Student: The target is a TetR/AcrR family transcriptional regulator from Pseudomonadota: MARPLSEEKRNAILAAAAEAVGSLGVSASTAKIAKDAGIAEGTLFVYFPTKDDLLNELYLALKADMKAAIAAGYPTEASVKERCEHLWNQSIDWGAKNPAKRRALRQLGVSDKVTEASRKAGMAAFRDIQSMLDEGFQSGILRQQPKDMLGATTDVLTDMVLEFIHRDPGNIESYRRAGFETYWGAISNK

The starting design is an 83-residue minibinder: MSEEKEELFDALAKEFAEIYREAYLAEMEDGIEVDYDKLERIFKRMNDEAGLNEEEREAVKERWQEEAEKFLEEEEKRRAAKQ

Where do they meet?

Tutor: The binder's three helices gather around the target's helical G42, T43, F45 and V46, the loop residues P49 and T50, and the acidic D53. Every structure and outcome here is computed rather than measured.

Student: Would Y24N/M28W/A68M leave binding unaffected?

Tutor: No, predicted binding drops sharply. In helix 1, Y24 loses its contact with target G42, and W28 finds no stable partner. In helix 3, A68 sits against target V46, whereas M68 meets T50 in a different binding pose. The starting design remains the current lead.

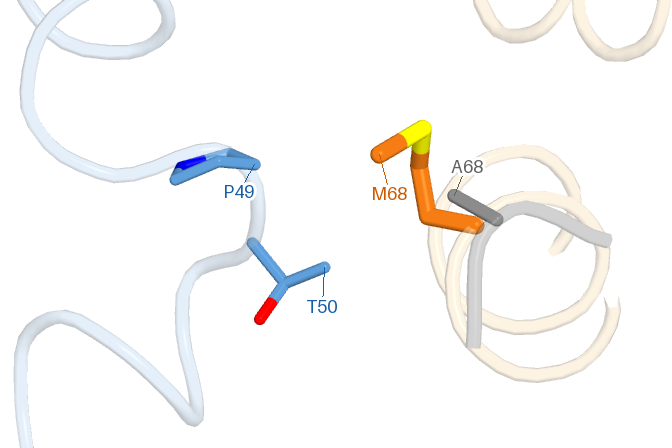
A68M near target P49 and T50, with the old binder overlaid on the new pose, the old side chain gray, the new orange and target residues blue. Only one of the repeated predictions is pictured each time, with dashes for its possible hydrogen bonds; some don't hold up in repeat predictions, and the text doesn't count them.

Student: Suppose I claim Y20H/E27K/Q65L binds better than the current lead. Do you agree?

Tutor: I disagree; it is predicted to bind far worse. Y20 and Q65 hydrogen-bond to the target backbone at G42 and V46 respectively. Histidine is shorter and leucine's side chain cannot hydrogen-bond, which may matter, but the variant has no reliable pose to inspect.

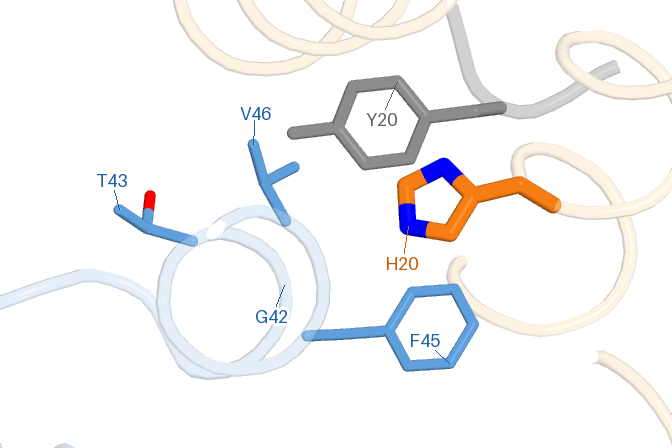
Y20H beside target G42, T43, F45 and V46.

Student: Is W64F likely to strengthen binding?

Tutor: Yes, the prediction improves, and this becomes the current lead. In helix 3, tryptophan covers target F45, V46 and P49; phenylalanine keeps F45 and P49. Binder Y24 loosens from target G42, but Q65 gains a hydrogen bond to the backbone of target Y47. The smaller ring perhaps lets the helix settle better.

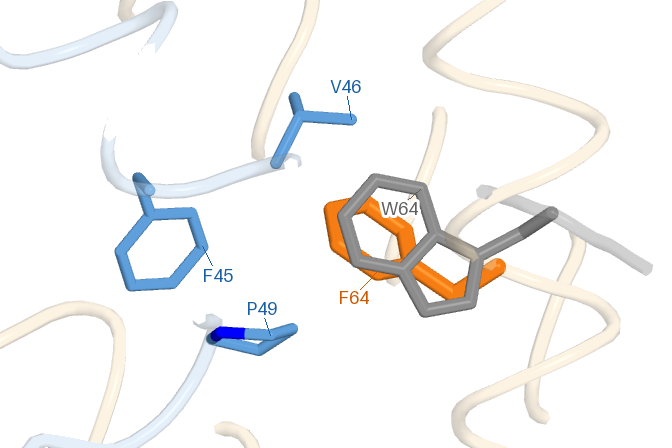
W64F beside target F45, V46 and P49.

Student: Is it true that E40V/E69R/L72M makes no difference?

Tutor: No, expected binding falls steeply, with no dependable pose. E40 in helix 2 touches target T50 and hydrogen-bonds to the K51 backbone, a bond valine's side chain cannot make. E69 and L72 also contact the target, so the cause may be shared.

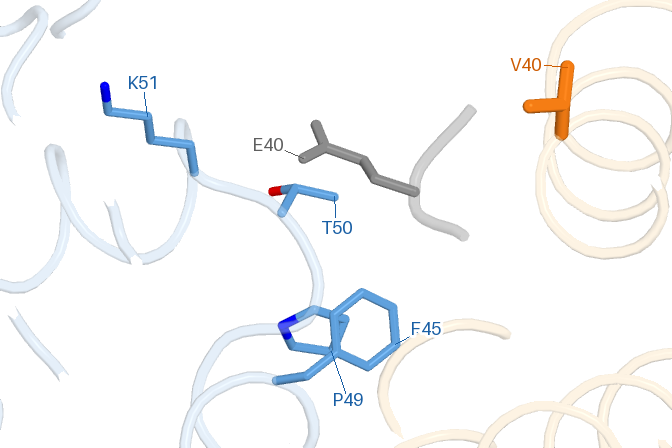
E40V overlaid on the earlier pose, near target F45, P49, T50 and K51.

Student: Y24K/Y36H/L72F beats the current lead: agree or disagree?

Tutor: Disagree; modelled binding is much weaker and the placement uncertain. Y36 in helix 2 lies across target E41, G42 and F45, and histidine offers less surface. Phenylalanine might also crowd target T43 and V46, where L72 rests.

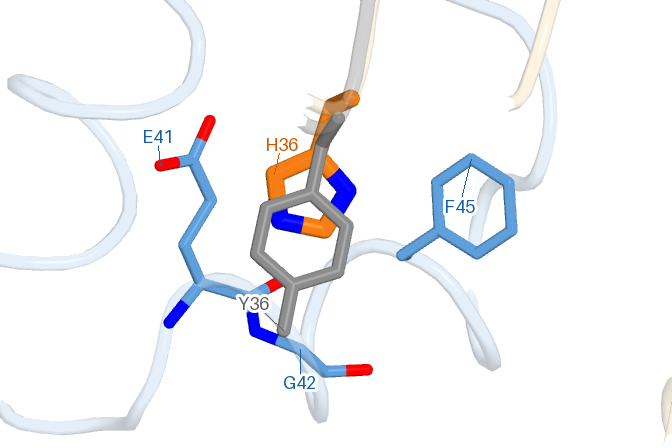
Y36H overlaid on the earlier pose, near target E41, G42 and F45.

Student: Should Y36H/F64Y/E69V tighten binding?

Tutor: No, it is predicted to weaken it greatly, leaving no convincing pose. Besides shrinking Y36, it replaces E69, which touches target L5, and adds a hydroxyl to the ring facing target F45 and P49. That nonpolar patch may accommodate a hydroxyl poorly.

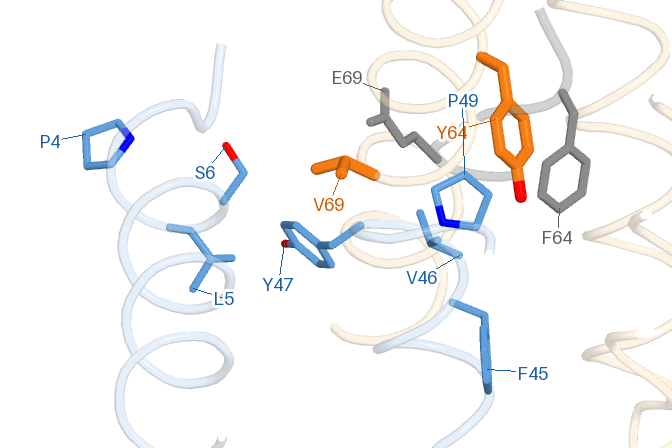
E69V and F64Y with target L5, F45, V46, Y47 and P49.

Student: Would L72I alone leave binding unchanged?

Tutor: No, computed binding drops. Leucine in helix 3 reaches target T43 and V46, while isoleucine keeps only V46. Binder Y36 also trades target G42 for T30, and E33 approaches the like-charged target E41. Both side chains are equally large and hydrophobic, so shape seems to matter.

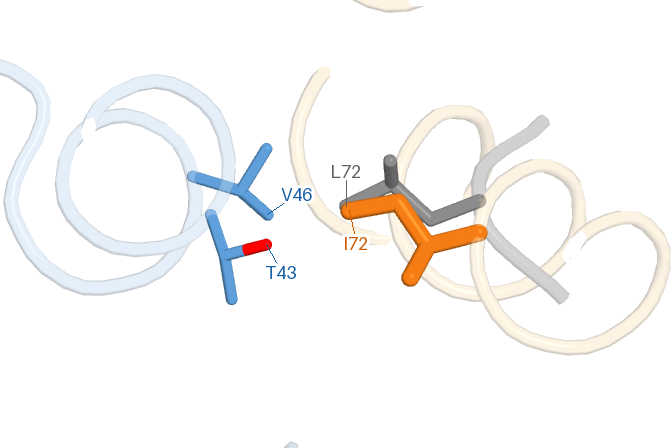
L72I beside target T43 and V46.

Student: Would you agree that Y24F makes a better binder?

Tutor: I disagree; the prediction is about equal. Tyrosine grazes target G42 and phenylalanine sits more fully against it, without evident benefit. The hydroxyl seems dispensable in this setting, but the current lead keeps Y24.

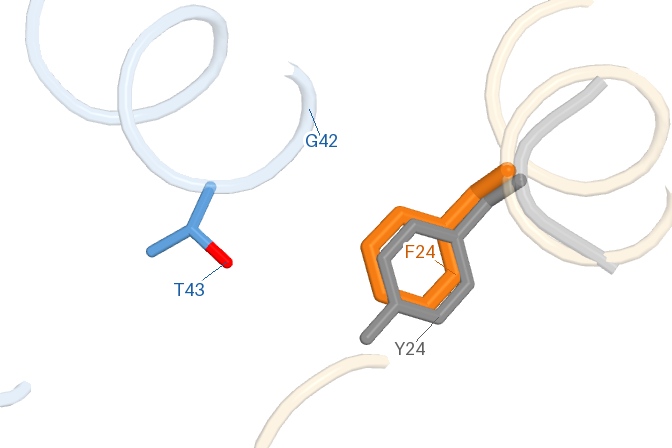
Y24F beside target G42 and T43.

Student: Is Y20I/Q65T/E76T likely to help?

Tutor: No, predicted binding is far weaker, and the pose shifts. I20 still meets target F45 and V46 but lacks tyrosine's bond to G42. T65 loses glutamine's bonds to the target backbone at V46 and Y47, plausibly because threonine is too short.

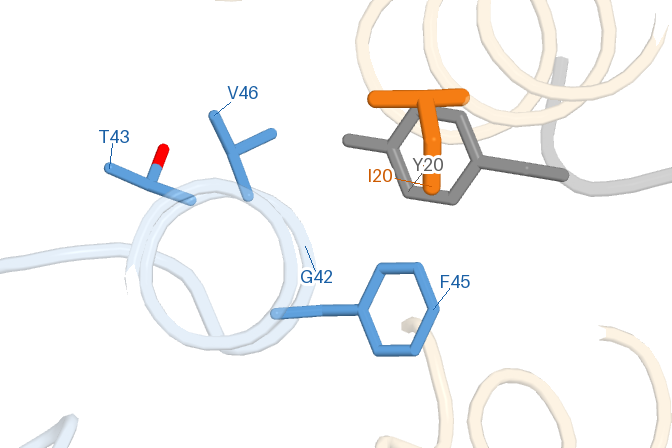
Y20I beside target G42, T43, F45 and V46.

Student: Does binding stay the same with F16D/L72E/E73W?

Tutor: No, it is expected to fall heavily, and no clear pose emerges. Glutamate puts a charge where L72 covers target T43 and V46. F16 has no lasting target contact in the current lead, though aspartate there could disturb the binder's own fold.

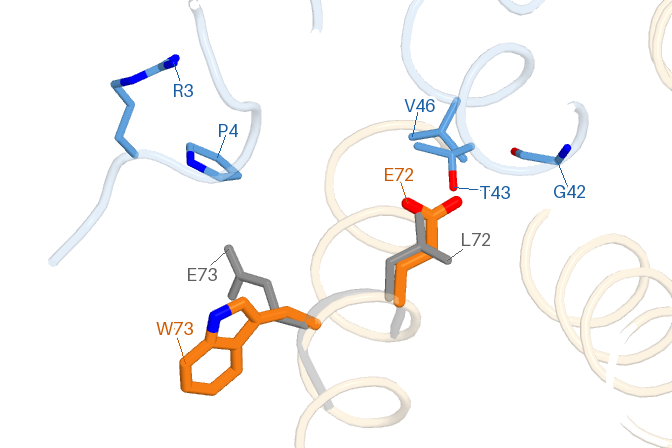
L72E and E73W overlaid on the earlier pose, near target R3, P4, T43 and V46.

Student: My claim is that Y36V/L72F/E73L improves on the current lead. Agreed?

Tutor: No; it binds far worse in the prediction, without a trustworthy pose. Valine probably cannot span target E41, G42 and F45 as Y36 does. E73 only brushes target R3 and P4, but replacing L72 could well contribute.

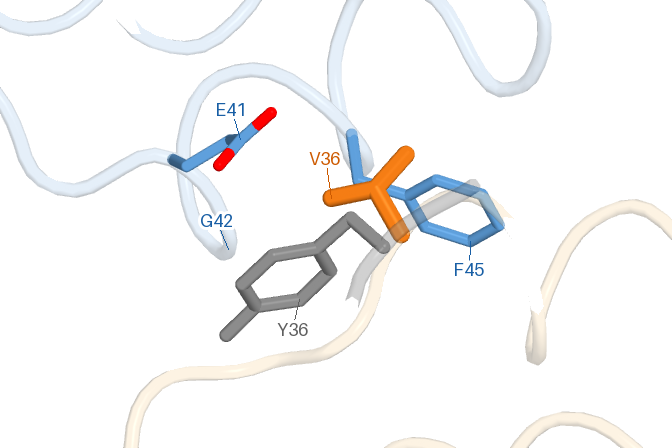
Y36V beside target E41, G42 and F45.

Student: Might L39I/K61R/E69K strengthen binding?

Tutor: No, modelled binding weakens. I39 retains target F45, and R61 retains target P49 and the salt bridge to D53, though it packs less against D53. Position 69 moves from target L5 to V46 and Y47. These contacts don't clearly explain the loss.

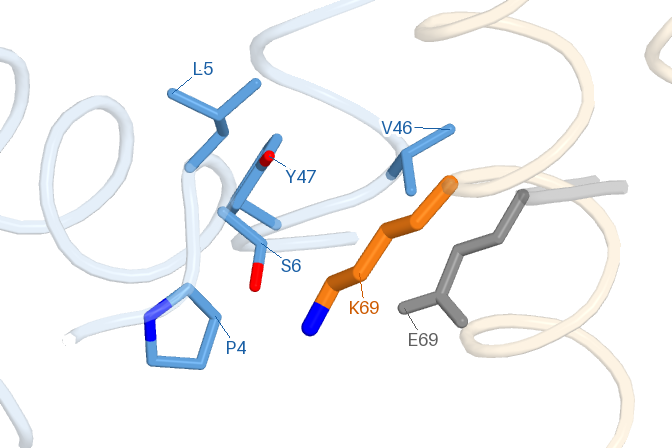
E69K with target P4, L5, S6, V46 and Y47.

Student: Is E40D/E69Y/E73S neutral for binding?

Tutor: No, predicted binding drops a long way, and the binder docks differently. Position 40 leaves target T50 and K51 for A40 and T43, while position 69 leaves target L5 to hydrogen-bond with T50 and D53. New hydrogen bonds need not mean a better interface.

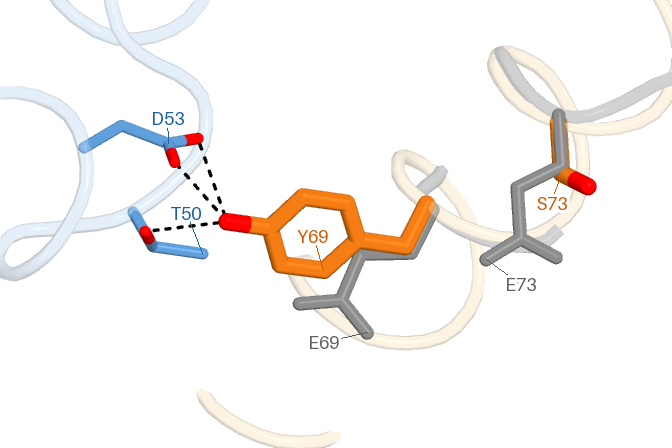
E69Y and E73S near target T50 and D53, with the old binder overlaid on the new pose.

Student: Agree or disagree: Y20N/K61R/Q65M is the better binder?

Tutor: Disagree; computed binding is much poorer and the pose unresolved. Asparagine lacks the ring that Y20 lays on target G42, F45 and V46, and methionine lacks the amide through which Q65 bonds to the target backbone. Either loss might contribute, as might K61R.

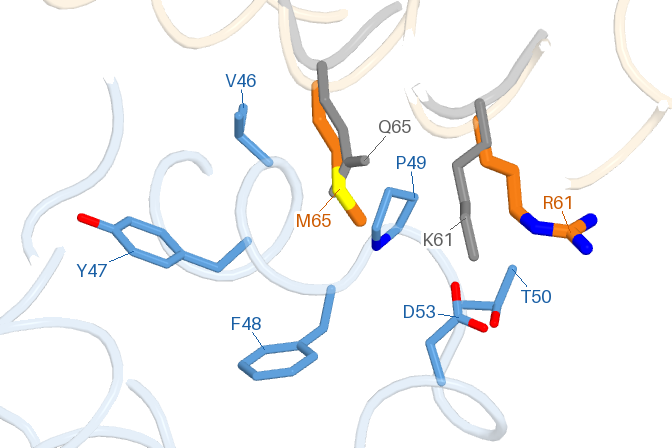
Q65M and K61R overlaid on the earlier pose, near target V46, Y47, P49 and D53.

Student: Is F16L/Y20L/A68G likely to bind more strongly?

Tutor: Yes, it is predicted to, and it becomes the current lead. L16 has no stable target contact, L20 keeps only target G42, and G68 just skims target V46. Although binder Y36 leaves target G42, Y24 now rests there and hydrogen-bonds to the side chain and backbone of target T43. Smaller neighbours may make room for Y24, but no single edit can take the credit.

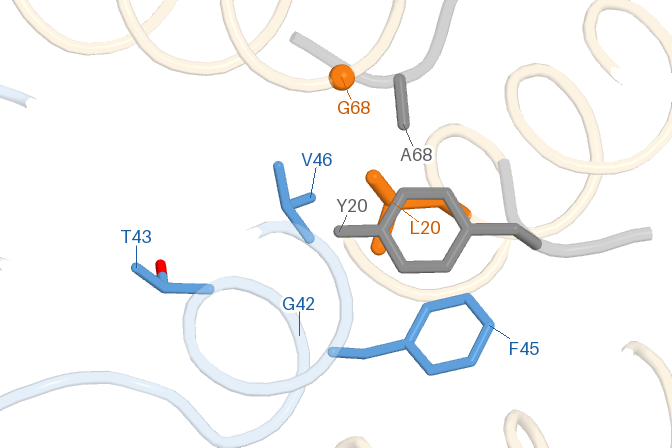
Y20L and A68G beside target G42, T43, F45 and V46.

Student: Would L39F/K61S/E69A leave binding where it is?

Tutor: No, expected binding declines sharply, with no credible pose. Serine cannot replace the salt bridge from K61 to target D53, and phenylalanine may be too bulky where L39 meets target F45.

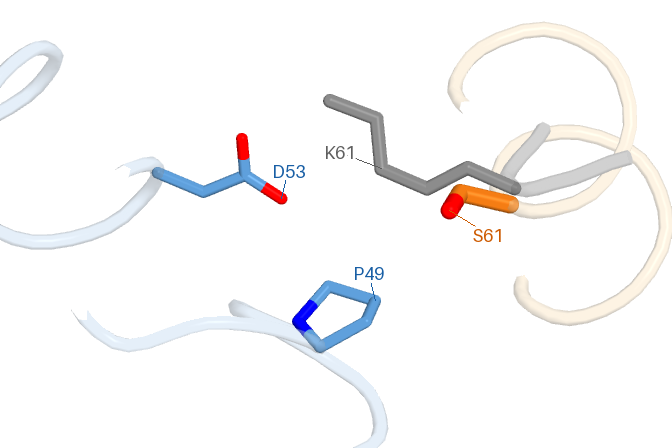
K61S overlaid on the earlier pose, near target P49 and D53.

Student: Say I claim F43I/K61E/L72M outdoes the current lead. Do you agree?

Tutor: I disagree; predicted binding is far worse and the placement unclear. Binder F43 in helix 2 covers target F45, P49 and T50, which isoleucine may not manage. K61E puts an acid where lysine pairs with target D53, presumably turning attraction into repulsion.

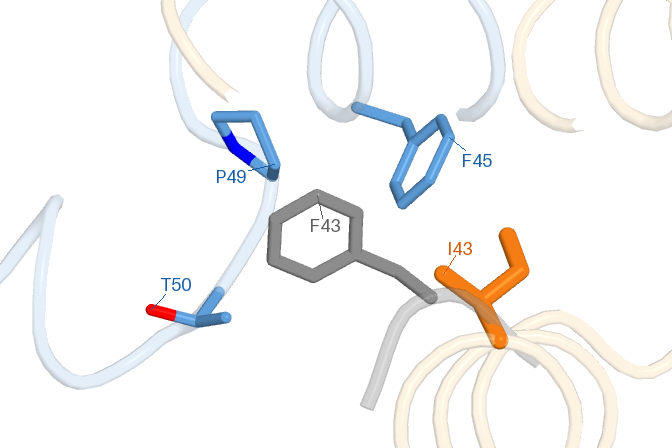
F43I overlaid on the earlier pose, near target F45, P49 and T50.

Student: Is K44Y likely to improve binding?

Tutor: No, modelled binding weakens. Either side chain touches target T50 from helix 2. Elsewhere, L20 gains target V46, but Y24 loses target G42 and its hydrogen bonds to T43, suggesting an indirect cost.

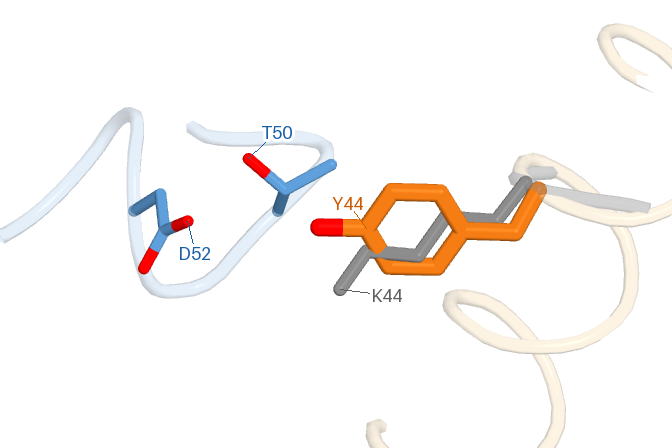
K44Y beside target T50 and D52.

Student: Which design comes out best overall?

Tutor: The predictions favor the starting design with F16L/Y20L/W64F/A68G, whose interface is confidently modelled: MSEEKEELFDALAKELAEILREAYLAEMEDGIEVDYDKLERIFKRMNDEAGLNEEEREAVKERFQEEGEKFLEEEEKRRAAKQ

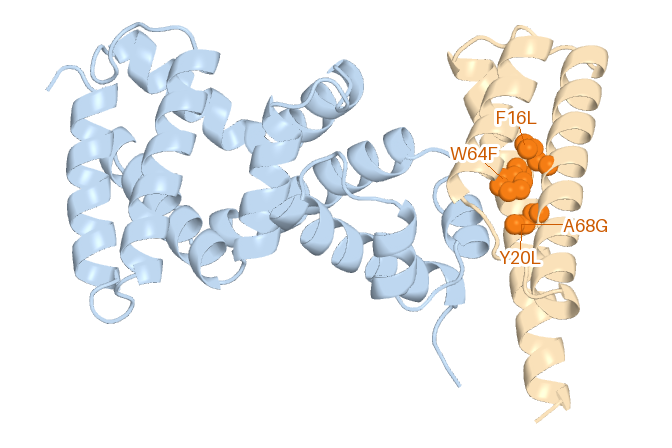
The final complex, with the target pale blue, the binder pale orange and side chains that differ from the start as orange spheres.

Student: So what does this target want from a binder?

Tutor: The predictions favor well-fitted hydrophobic cover for target F45, V46 and P49: aromatic rings at binder positions 36, 43 and 64, and leucines at 39 and 72. Single edits support phenylalanine over tryptophan at 64 and leucine over isoleucine at 72; the other choices rest on contacts and combined edits.

Around that patch, they favor polar groups with enough reach: E40 and Q65 for the target backbone, K61 for target D53, and Y24 for target T43, a pairing that appears with smaller residues at 16, 20 and 68. They argue against tyrosine at 44 and, less directly, against shrinking Y36, removing the positive charge at 61, giving up the Q65 amide or putting an acid at 72.